The starting design was a 67-residue helical minibinder, modelled with two helices lying against a carboxypeptidase regulatory-like domain-containing protein from Chloroflexota.

Target sequence: MPLLDTAVVPTSTAVATPERGVDAVIGRDRMVAVRLGARIEVEGTGWTIRFAQVVEDSRCPVDAQCIWAGQVIVRLLGEHSDGRVAALTLTLRAGDRGAGLLGDLPLEAVSIEPLRHAGTPPPTEYTLNLRVGTPAPALSISGVRGRVTIGPMCPVMRLDQPCPDRPYAASLVVRNSAGRLVAPVESDAEGLFSLPLPEGQYVIGPASGSAARLPSAAPQEFRVEAGRWTTLDISFDSGIR

Starting binder: NSDDYDDYIEWLLEKLREILQFMRSNPDLSPDEKEAARRAIESLRQQIRAIGDPEAARRFERILAQQ

Predicted structure:
């Protein structure tokens, strides 16, 4: 029976089936058998996970010889009680479990049923054996990142002599929507910066603060959403005319 | 001027505590998860240093030493 059954299916695992609402509620660090289309709620995390799709099933049938073992690619969708949504694609290959983060929630695709058999059509019903870990909030940090440039670098542009803007190492400050200073940030020699920030509304601009001083840049408003990074391009005026 | 960043400093220190608590609660982290945690801690350290508040930097290192 081992080669033809669900030998990797945990006997103590809740089985989730497709239904309206939540199909199962499980604790963290647990194994769960999730049918295609089913949803589970992970107790204490705010996440609900749906086994949304089998993107690919190229596994070698258990009763055939193949040049390669093949793989299964699955798609999981997450909705958080705070309104966040996330997607995760996991690949299972022979000898390899697919693992990743759905938002801040570690997931591991341990196995999938049924096995493939030669001479039969691909399955239309699947059961994914999924390990649900403990949330990793540190890996779901929000913030802002981007690139700073400066230009024009020449007073006259000529078609045969390009003079592109350059990366710019700038000193910047971030303020909240009330105008209070939040954090300083520096771009590097390649003009790149990143700054962890809590969810909120912000303005970024030059640390100097004076629009009359060159090089200068206009302040830019931006929003940071939980678990996401906002990307900005910041352009300084060199003052070259 | 130094107290203008107090709320951000507290947020950074709280994120450090969250990472360390996650690591304590998950002693069998994969190599990739350990590397991600290390990168997150180093990123927070760099932000604390960029503020230029020696007391904030000392608090950061004290929290690390207590793990």

Residues numbered up to 67 are the binder's, and higher numbers are the target's. On the first helix, Asp4, Tyr5 and Tyr8 lay along the target's Leu181 to Pro184, and Asp7 formed a salt bridge with Arg180. Tyr8 also hydrogen-bonded to the Pro196 backbone, Trp11 covered Pro196 to Pro198, and Ile19 and Phe22 reached Ala138 and Ala136, respectively. From the second helix, Gln47 met Pro196 and Ile51 met Pro184.

All structures and binding outcomes here were computed from modelled interfaces, and none was measured. Each trial altered the template, meaning the best design up to that point.

The first trial combined D3N, Y5R and D7E. Asp3 had no lasting contact, Tyr5 rested on Val182, Ala183 and Pro184, and Asp7 paired with Arg180. The prediction was that this binder may well hold the target far less avidly. Arg5 only grazed the target, Glu7 made no salt bridge, and Asp4 and Ile51 lost their packing. Giving up a nonpolar contact and a charge pair together probably explained the drop.

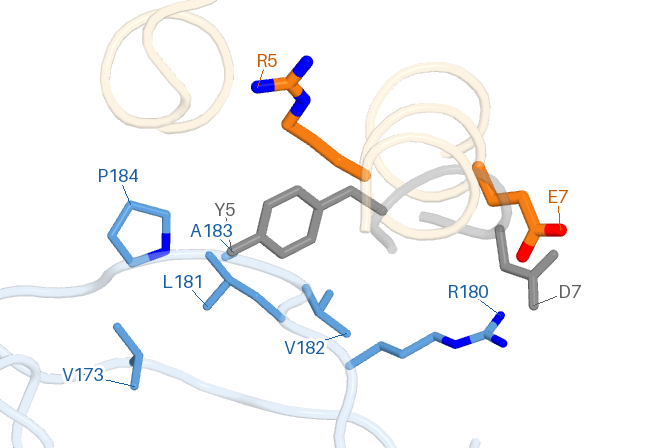
Y5R and D7E beside the target's Arg180 to Pro184, with old side chains gray, new ones orange and target residues blue. The close-ups each come from a single predicted structure, whose polar contacts are dashed; some don't hold up in repeat predictions, and the text doesn't count them.

Y5R was then paired with E33H, again replacing the ring on Val182 to Pro184, along with a glutamate that had no steady partner. Predicted binding was weaker. His33 reached Pro106 and Thr134, and Asp4 engaged Asn176 and Arg180, but Arg5 again only brushed Leu181 and Val182. A charged side chain seemed ill suited to this nonpolar stretch.

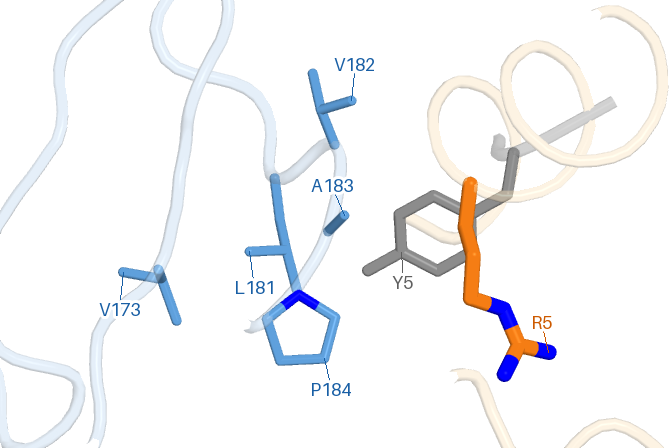
Y5R beside the target's Leu181 to Pro184.

Y5M, S25E and S43T replaced the same tyrosine, a serine with no contact, and a serine at the fringe of Pro196. On computed assessment, this binder outperformed the template, and all three mutations were carried forward. Met5 settled on Leu181 and Thr43 on Pro196, while Glu25 stayed free. Ser2 gained a hydrogen bond to the Leu181 backbone, and Asp4 a salt bridge with Arg180. These gains may have outweighed the lost packing on Pro184, though no mutation could be credited alone.

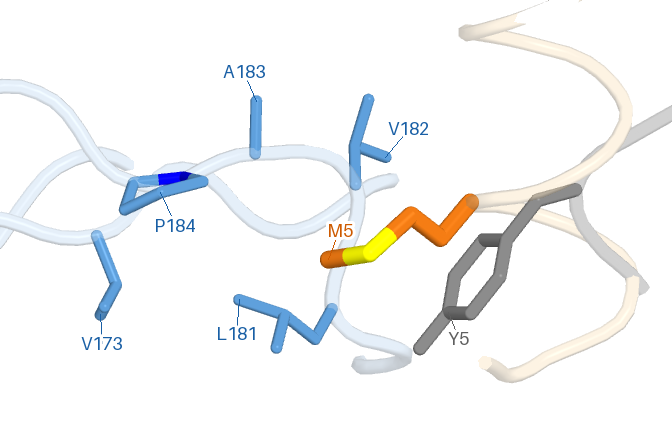
Y5M beside the target's Leu181 to Pro184.

Next came N26H and Q47S. Asn26 had no partner in the loop, whereas Gln47 now lay against Leu195 and Pro196 and hydrogen-bonded to the Pro184 backbone. Interaction with the target was predicted to be favoured, and this became the template. His26 and Phe22 both gained packing on Thr134, while Ser47 kept only Pro196. Better coverage of Thr134 or less bulk beside Pro196 could have been responsible.

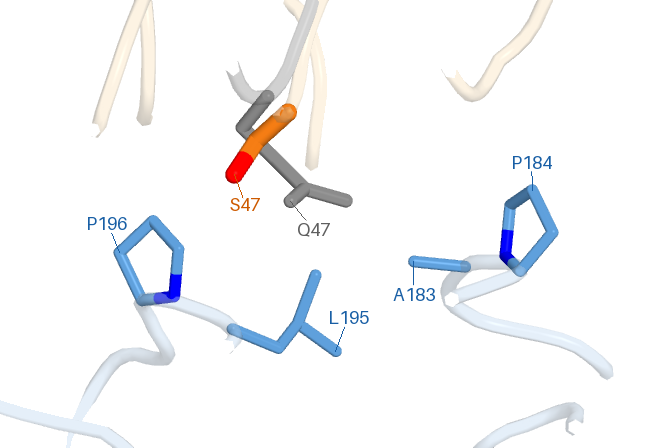
Q47S near the target's Pro184, Leu195 and Pro196.

Y8H and E42R changed the tyrosine that now spanned Val182, Ala183 and Pro196 to Pro198, plus a glutamate away from the target. The modelled binder held the target about as before, and the template stayed. His8 retained Val182, Leu197 and the hydrogen bond to the Pro196 backbone, and Arg42 touched nothing. A smaller ring able to donate that bond apparently sufficed.

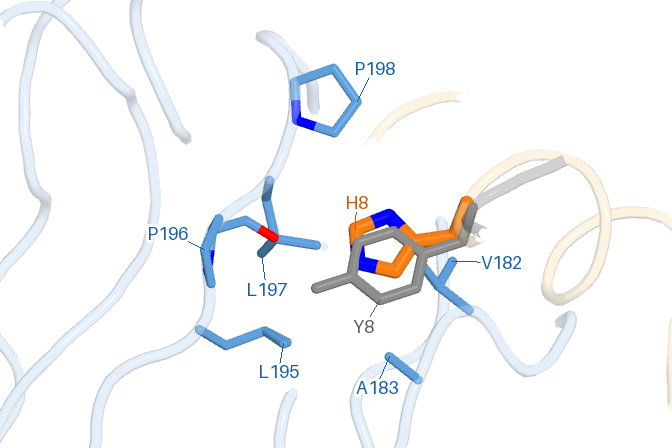
Y8H between the target's Val182 and Pro196 to Pro198.

W11P, F22L and A50L altered Trp11 on Pro196 to Pro198, Phe22 on Thr134, Pro135, Ala136 and Leu139, and Ala50 at the edge of Pro184. Predicted binding was much weaker. The binder could not be placed reliably, so its new contacts were unknown. Proline removed a broad ring and probably disrupted the first helix, though the other mutations may have contributed.

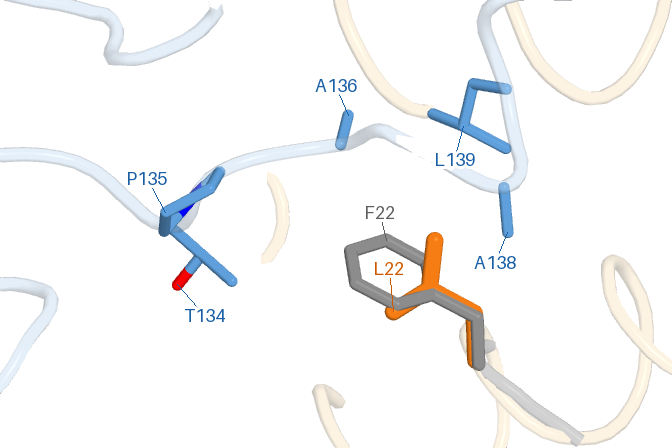
F22L near the target's Thr134 to Leu139, with the variant laid onto the template's pose.

L12F, A37F and L44E changed Leu12 on Pro196, Ala37 on Leu139, and Leu44 on Ile141 and Pro196. The variant was computed to fall far short of the template. Phe12 lost contact, Phe37 met Leu101 and Ala136 instead, Glu44 only skimmed its old partners, and Thr43 left Pro196. A carboxylate on a hydrophobic patch was a likely cost, and the added rings may have fitted poorly.

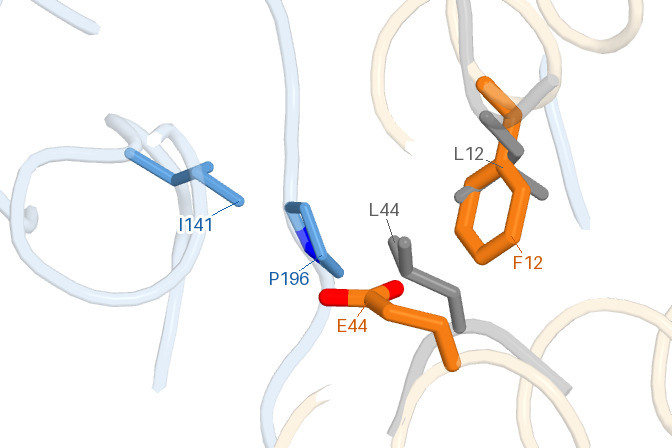
L44E and L12F near the target's Ile141 and Pro196, with the old binder laid onto the new pose.

D3S and D4K replaced the free Asp3 and also Asp4, which hydrogen-bonded to Asn176 and paired with Arg180. The interaction was predicted to be disfavoured. Ser3 stayed free and Lys4 lay on Leu181, while Ser2 lost its hydrogen bond and Tyr8 some packing. Reversing the charge beside Arg180 was the likelier cause.

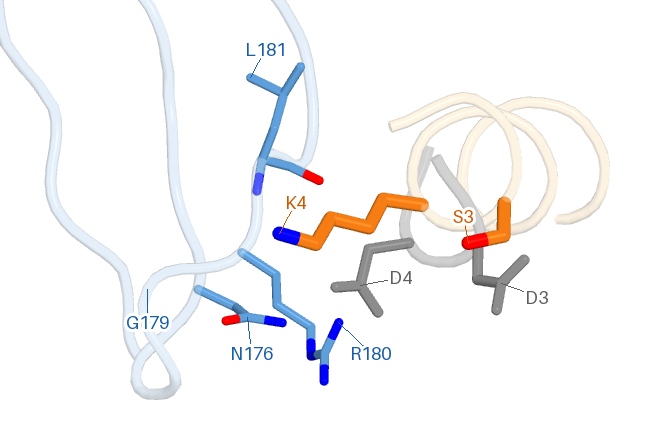
D4K and D3S near the target's Asn176, Arg180 and Leu181.

Y8H returned with Q46L, changing the ring between Val182 and Pro196 and a glutamine with no target contact. Modelled avidity was essentially unchanged, so neither was kept. His8 again preserved the backbone hydrogen bond and Leu46 found no partner, supporting histidine as a workable substitute.

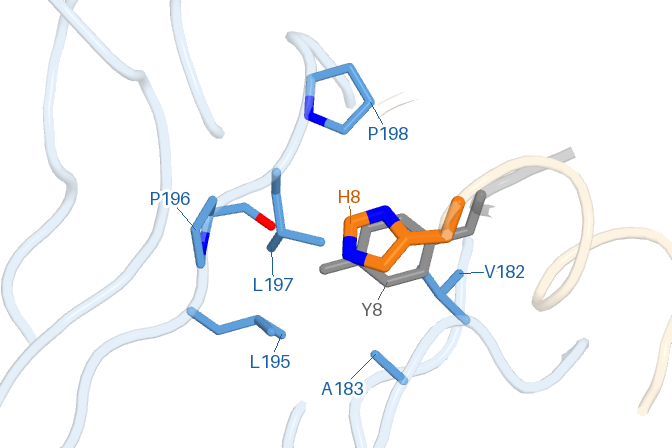
Y8H near the target's Val182, Pro196 and Leu197.

Y8D and E33R replaced that same ring and a glutamate lightly touching Pro106, Thr134 and Leu139. Binding was expected to be far weaker. No dependable pose emerged. Unlike histidine, aspartate offered neither a ring nor a donor for the Pro196 backbone, a plausible explanation, although Arg33 could not be excluded.

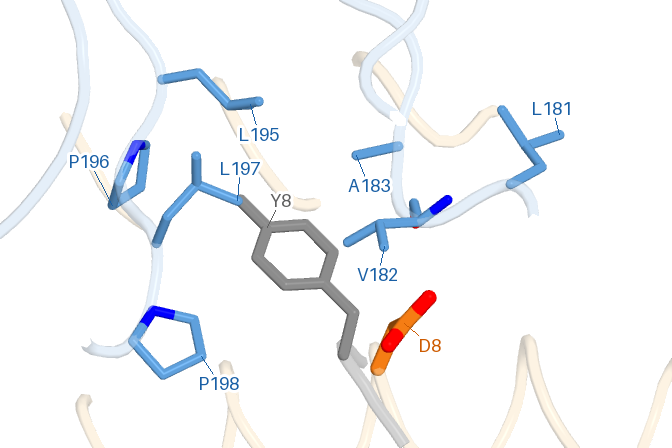
Y8D near the target's Val182 and Pro196, with the variant laid onto the template's pose.

R39L and A40L changed an uninvolved arginine and an alanine just within reach of Leu139 and Ile141. In the calculation, the binder performed like the template, which was retained. Leu39 stayed clear and Leu40 nestled against both target residues, but Phe22 lost Thr134, perhaps cancelling the gain.

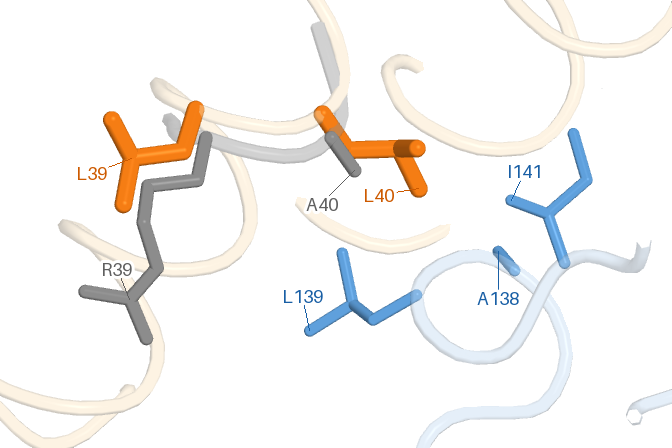
A40L and R39L near the target's Leu139 and Ile141.

D3R and A40T altered the unpartnered Asp3 and the same alanine near Leu139 and Ile141. The predicted interaction was largely unaffected, and neither was adopted. Arg3 grazed Arg180, Thr40 rested on Ile141, and Phe22 again left Thr134. Position 40 seemed to accept larger side chains without net benefit.

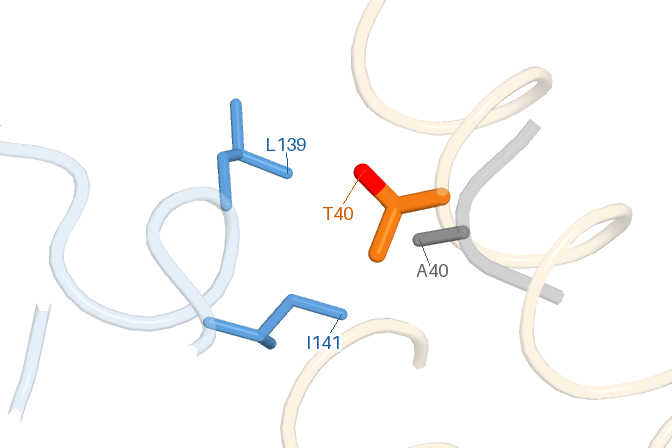
A40T beside the target's Leu139 and Ile141.

W11T and K15M replaced the indole covering Pro196 to Pro198 and a lysine at the margin of Ile141. The modelled binder held the target much less avidly. Thr11 kept only Pro198 and Met15 reached Leu197, while Ser2 and Asp4 lost their hydrogen bonds. The pair apparently could not replace tryptophan's broad, flat surface.

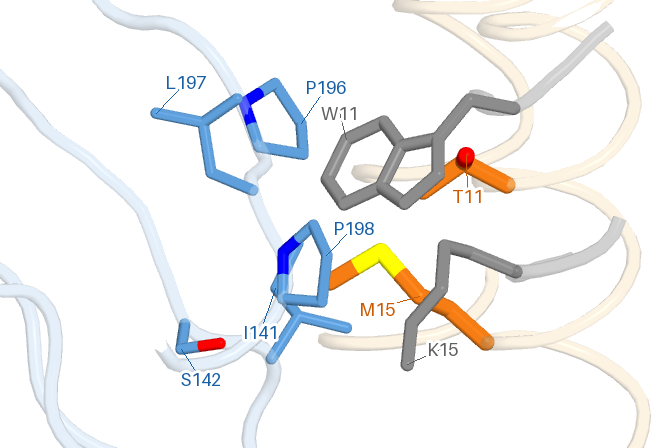
W11T and K15M near the target's Ile141 and Pro196 to Pro198.

Y8Q, L12E and A37P changed Tyr8 and Leu12, both on Pro196, and Ala37 on Leu139. Computed binding was far weaker. The binder adopted a different pose, in which none of the new residues held a contact. Polar replacements around Pro196 and a proline in the second helix could each have undone the fit.

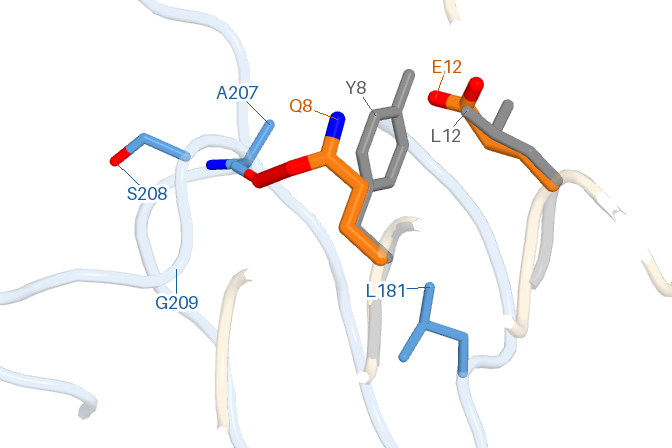
Y8Q and L12E with the target's Leu181 and Ala207 to Gly209, the old binder laid onto the new pose.

M5F, F22A and S47Q altered Met5 on Leu181, Phe22 on the Thr134 loop, and Ser47 on Pro196. The variant was predicted to underperform the template. Phe5 spread across Leu181 to Pro184 and Gln47 regained Leu195, but Ala22 only brushed Ala138, and Ser2 and Asp4 lost their hydrogen bonds. The extra packing seemingly did not repay those losses.

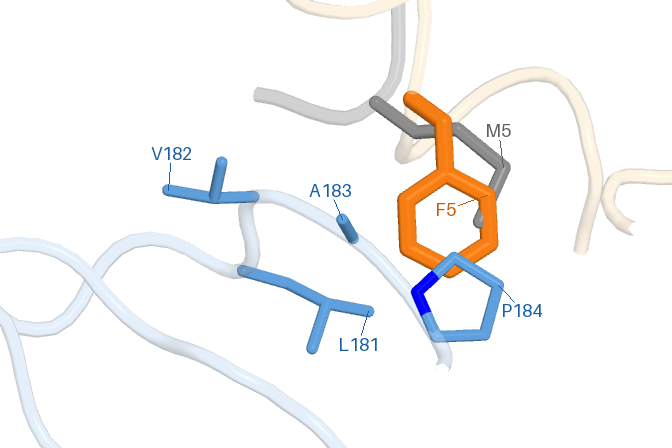
M5F beside the target's Leu181 to Pro184, with the old binder laid onto the new pose.

F22A was also combined with D28G and S47H, changing the ring on the Thr134 loop, a free aspartate, and the serine on Pro196. The interaction was predicted to be strongly disfavoured. The pose shifted, putting Ala22 on Ala136 and Pro137, and Gly28 near Ala99 and Gly100. His47 hydrogen-bonded to the Ser194 backbone and met Leu195 and Pro196, while Thr43 and Leu44 lost Pro196. Bulk at position 47 may have displaced them, compounding the missing ring.

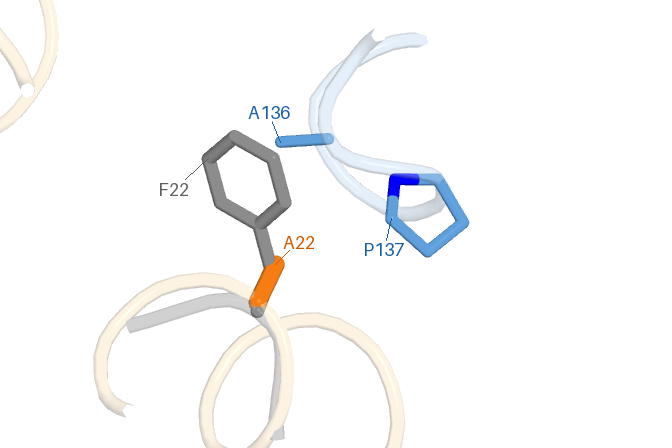
F22A near the target's Ala136 and Pro137, with the old binder laid onto the new pose.

M5R and E33I replaced the methionine on Leu181 and the glutamate bordering Pro106, Thr134 and Leu139. By prediction, the binder may well grip less avidly. In a shifted pose, Arg5 and Ile33 made only glancing contacts, Ser2 lost its hydrogen bond, and Tyr8 lost packing on Pro196. As in the earlier trials with Arg5, its charge probably suited the surface poorly.

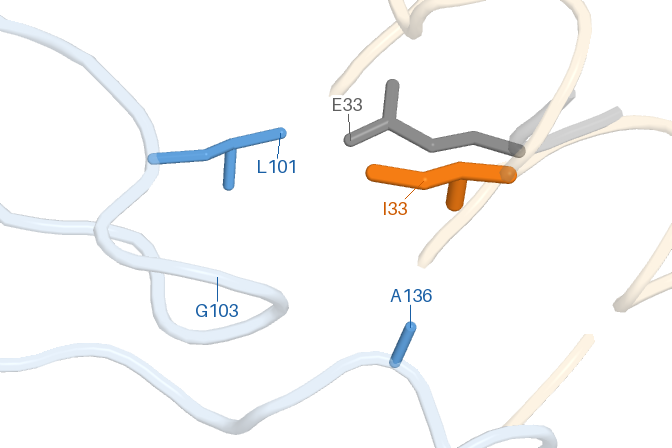
E33I near the target's Leu101, Gly103 and Ala136, with the old binder laid onto the new pose.

F22W, S47D and I51A changed Phe22 on the Thr134 loop, Ser47 on Pro196, and Ile51 at the edge of Pro184. Predicted binding was much weaker. Trp22 hydrogen-bonded to the Thr134 and Pro135 backbones but left Leu139, Ala51 remained marginal, and Asp47 sat on Pro196, which Leu44 lost. A charge against proline may have been costly, but the contacts did not clearly explain so large a drop.

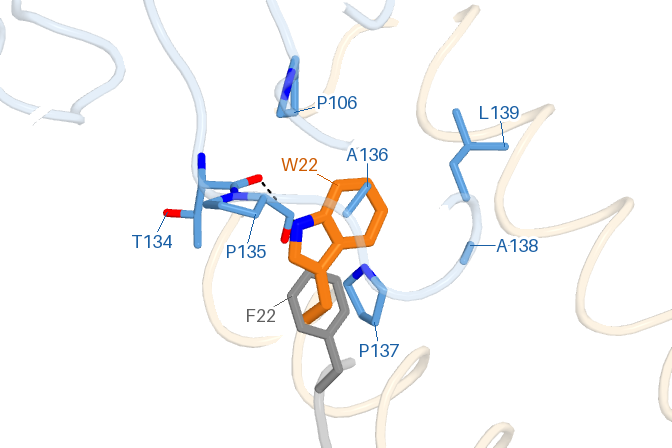
F22W beside the target's Thr134 to Leu139.

The best design overall came from the fourth trial and carried Y5M, S25E, N26H, S43T and Q47S. It was predicted to bind better than the start, with a confidently modelled interface.

Final binder: NSDDMDDYIEWLLEKLREILQFMREHPDLSPDEKEAARRAIETLRQSIRAIGDPEAARRFERILAQQ

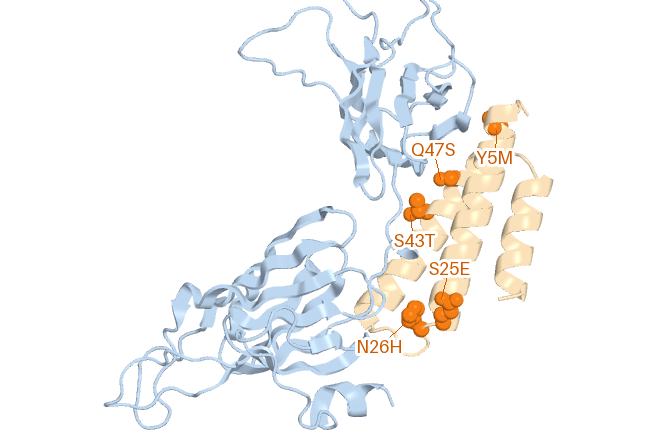
The final complex, with the target pale blue, the binder pale orange, and side chains that differ from the start as orange spheres.

The predictions favoured a binder built around the target's Pro196 to Pro198, with tryptophan at position 11 and a hydrogen-bonding ring, tyrosine or histidine, at 8. Leucines at 12 and 44 and small, uncharged residues at 43 and 47 completed that patch. Near Arg180 and Leu181, they favoured aspartate at 4, methionine at 5 and the backbone hydrogen bond from Ser2. Along Thr134 to Leu139, they favoured Phe22, supported by Ile19, His26 and Ala37. Positions 3, 39, 40, 42 and 46 tolerated the changes tried.

The predictions argued against arginine at 5, lysine at 4, acidic residues around Pro196, prolines within the helices, and loss of the rings at 8, 11 or 22. Because every trial combined mutations, these preferences remained inferences, firmest where a pattern recurred.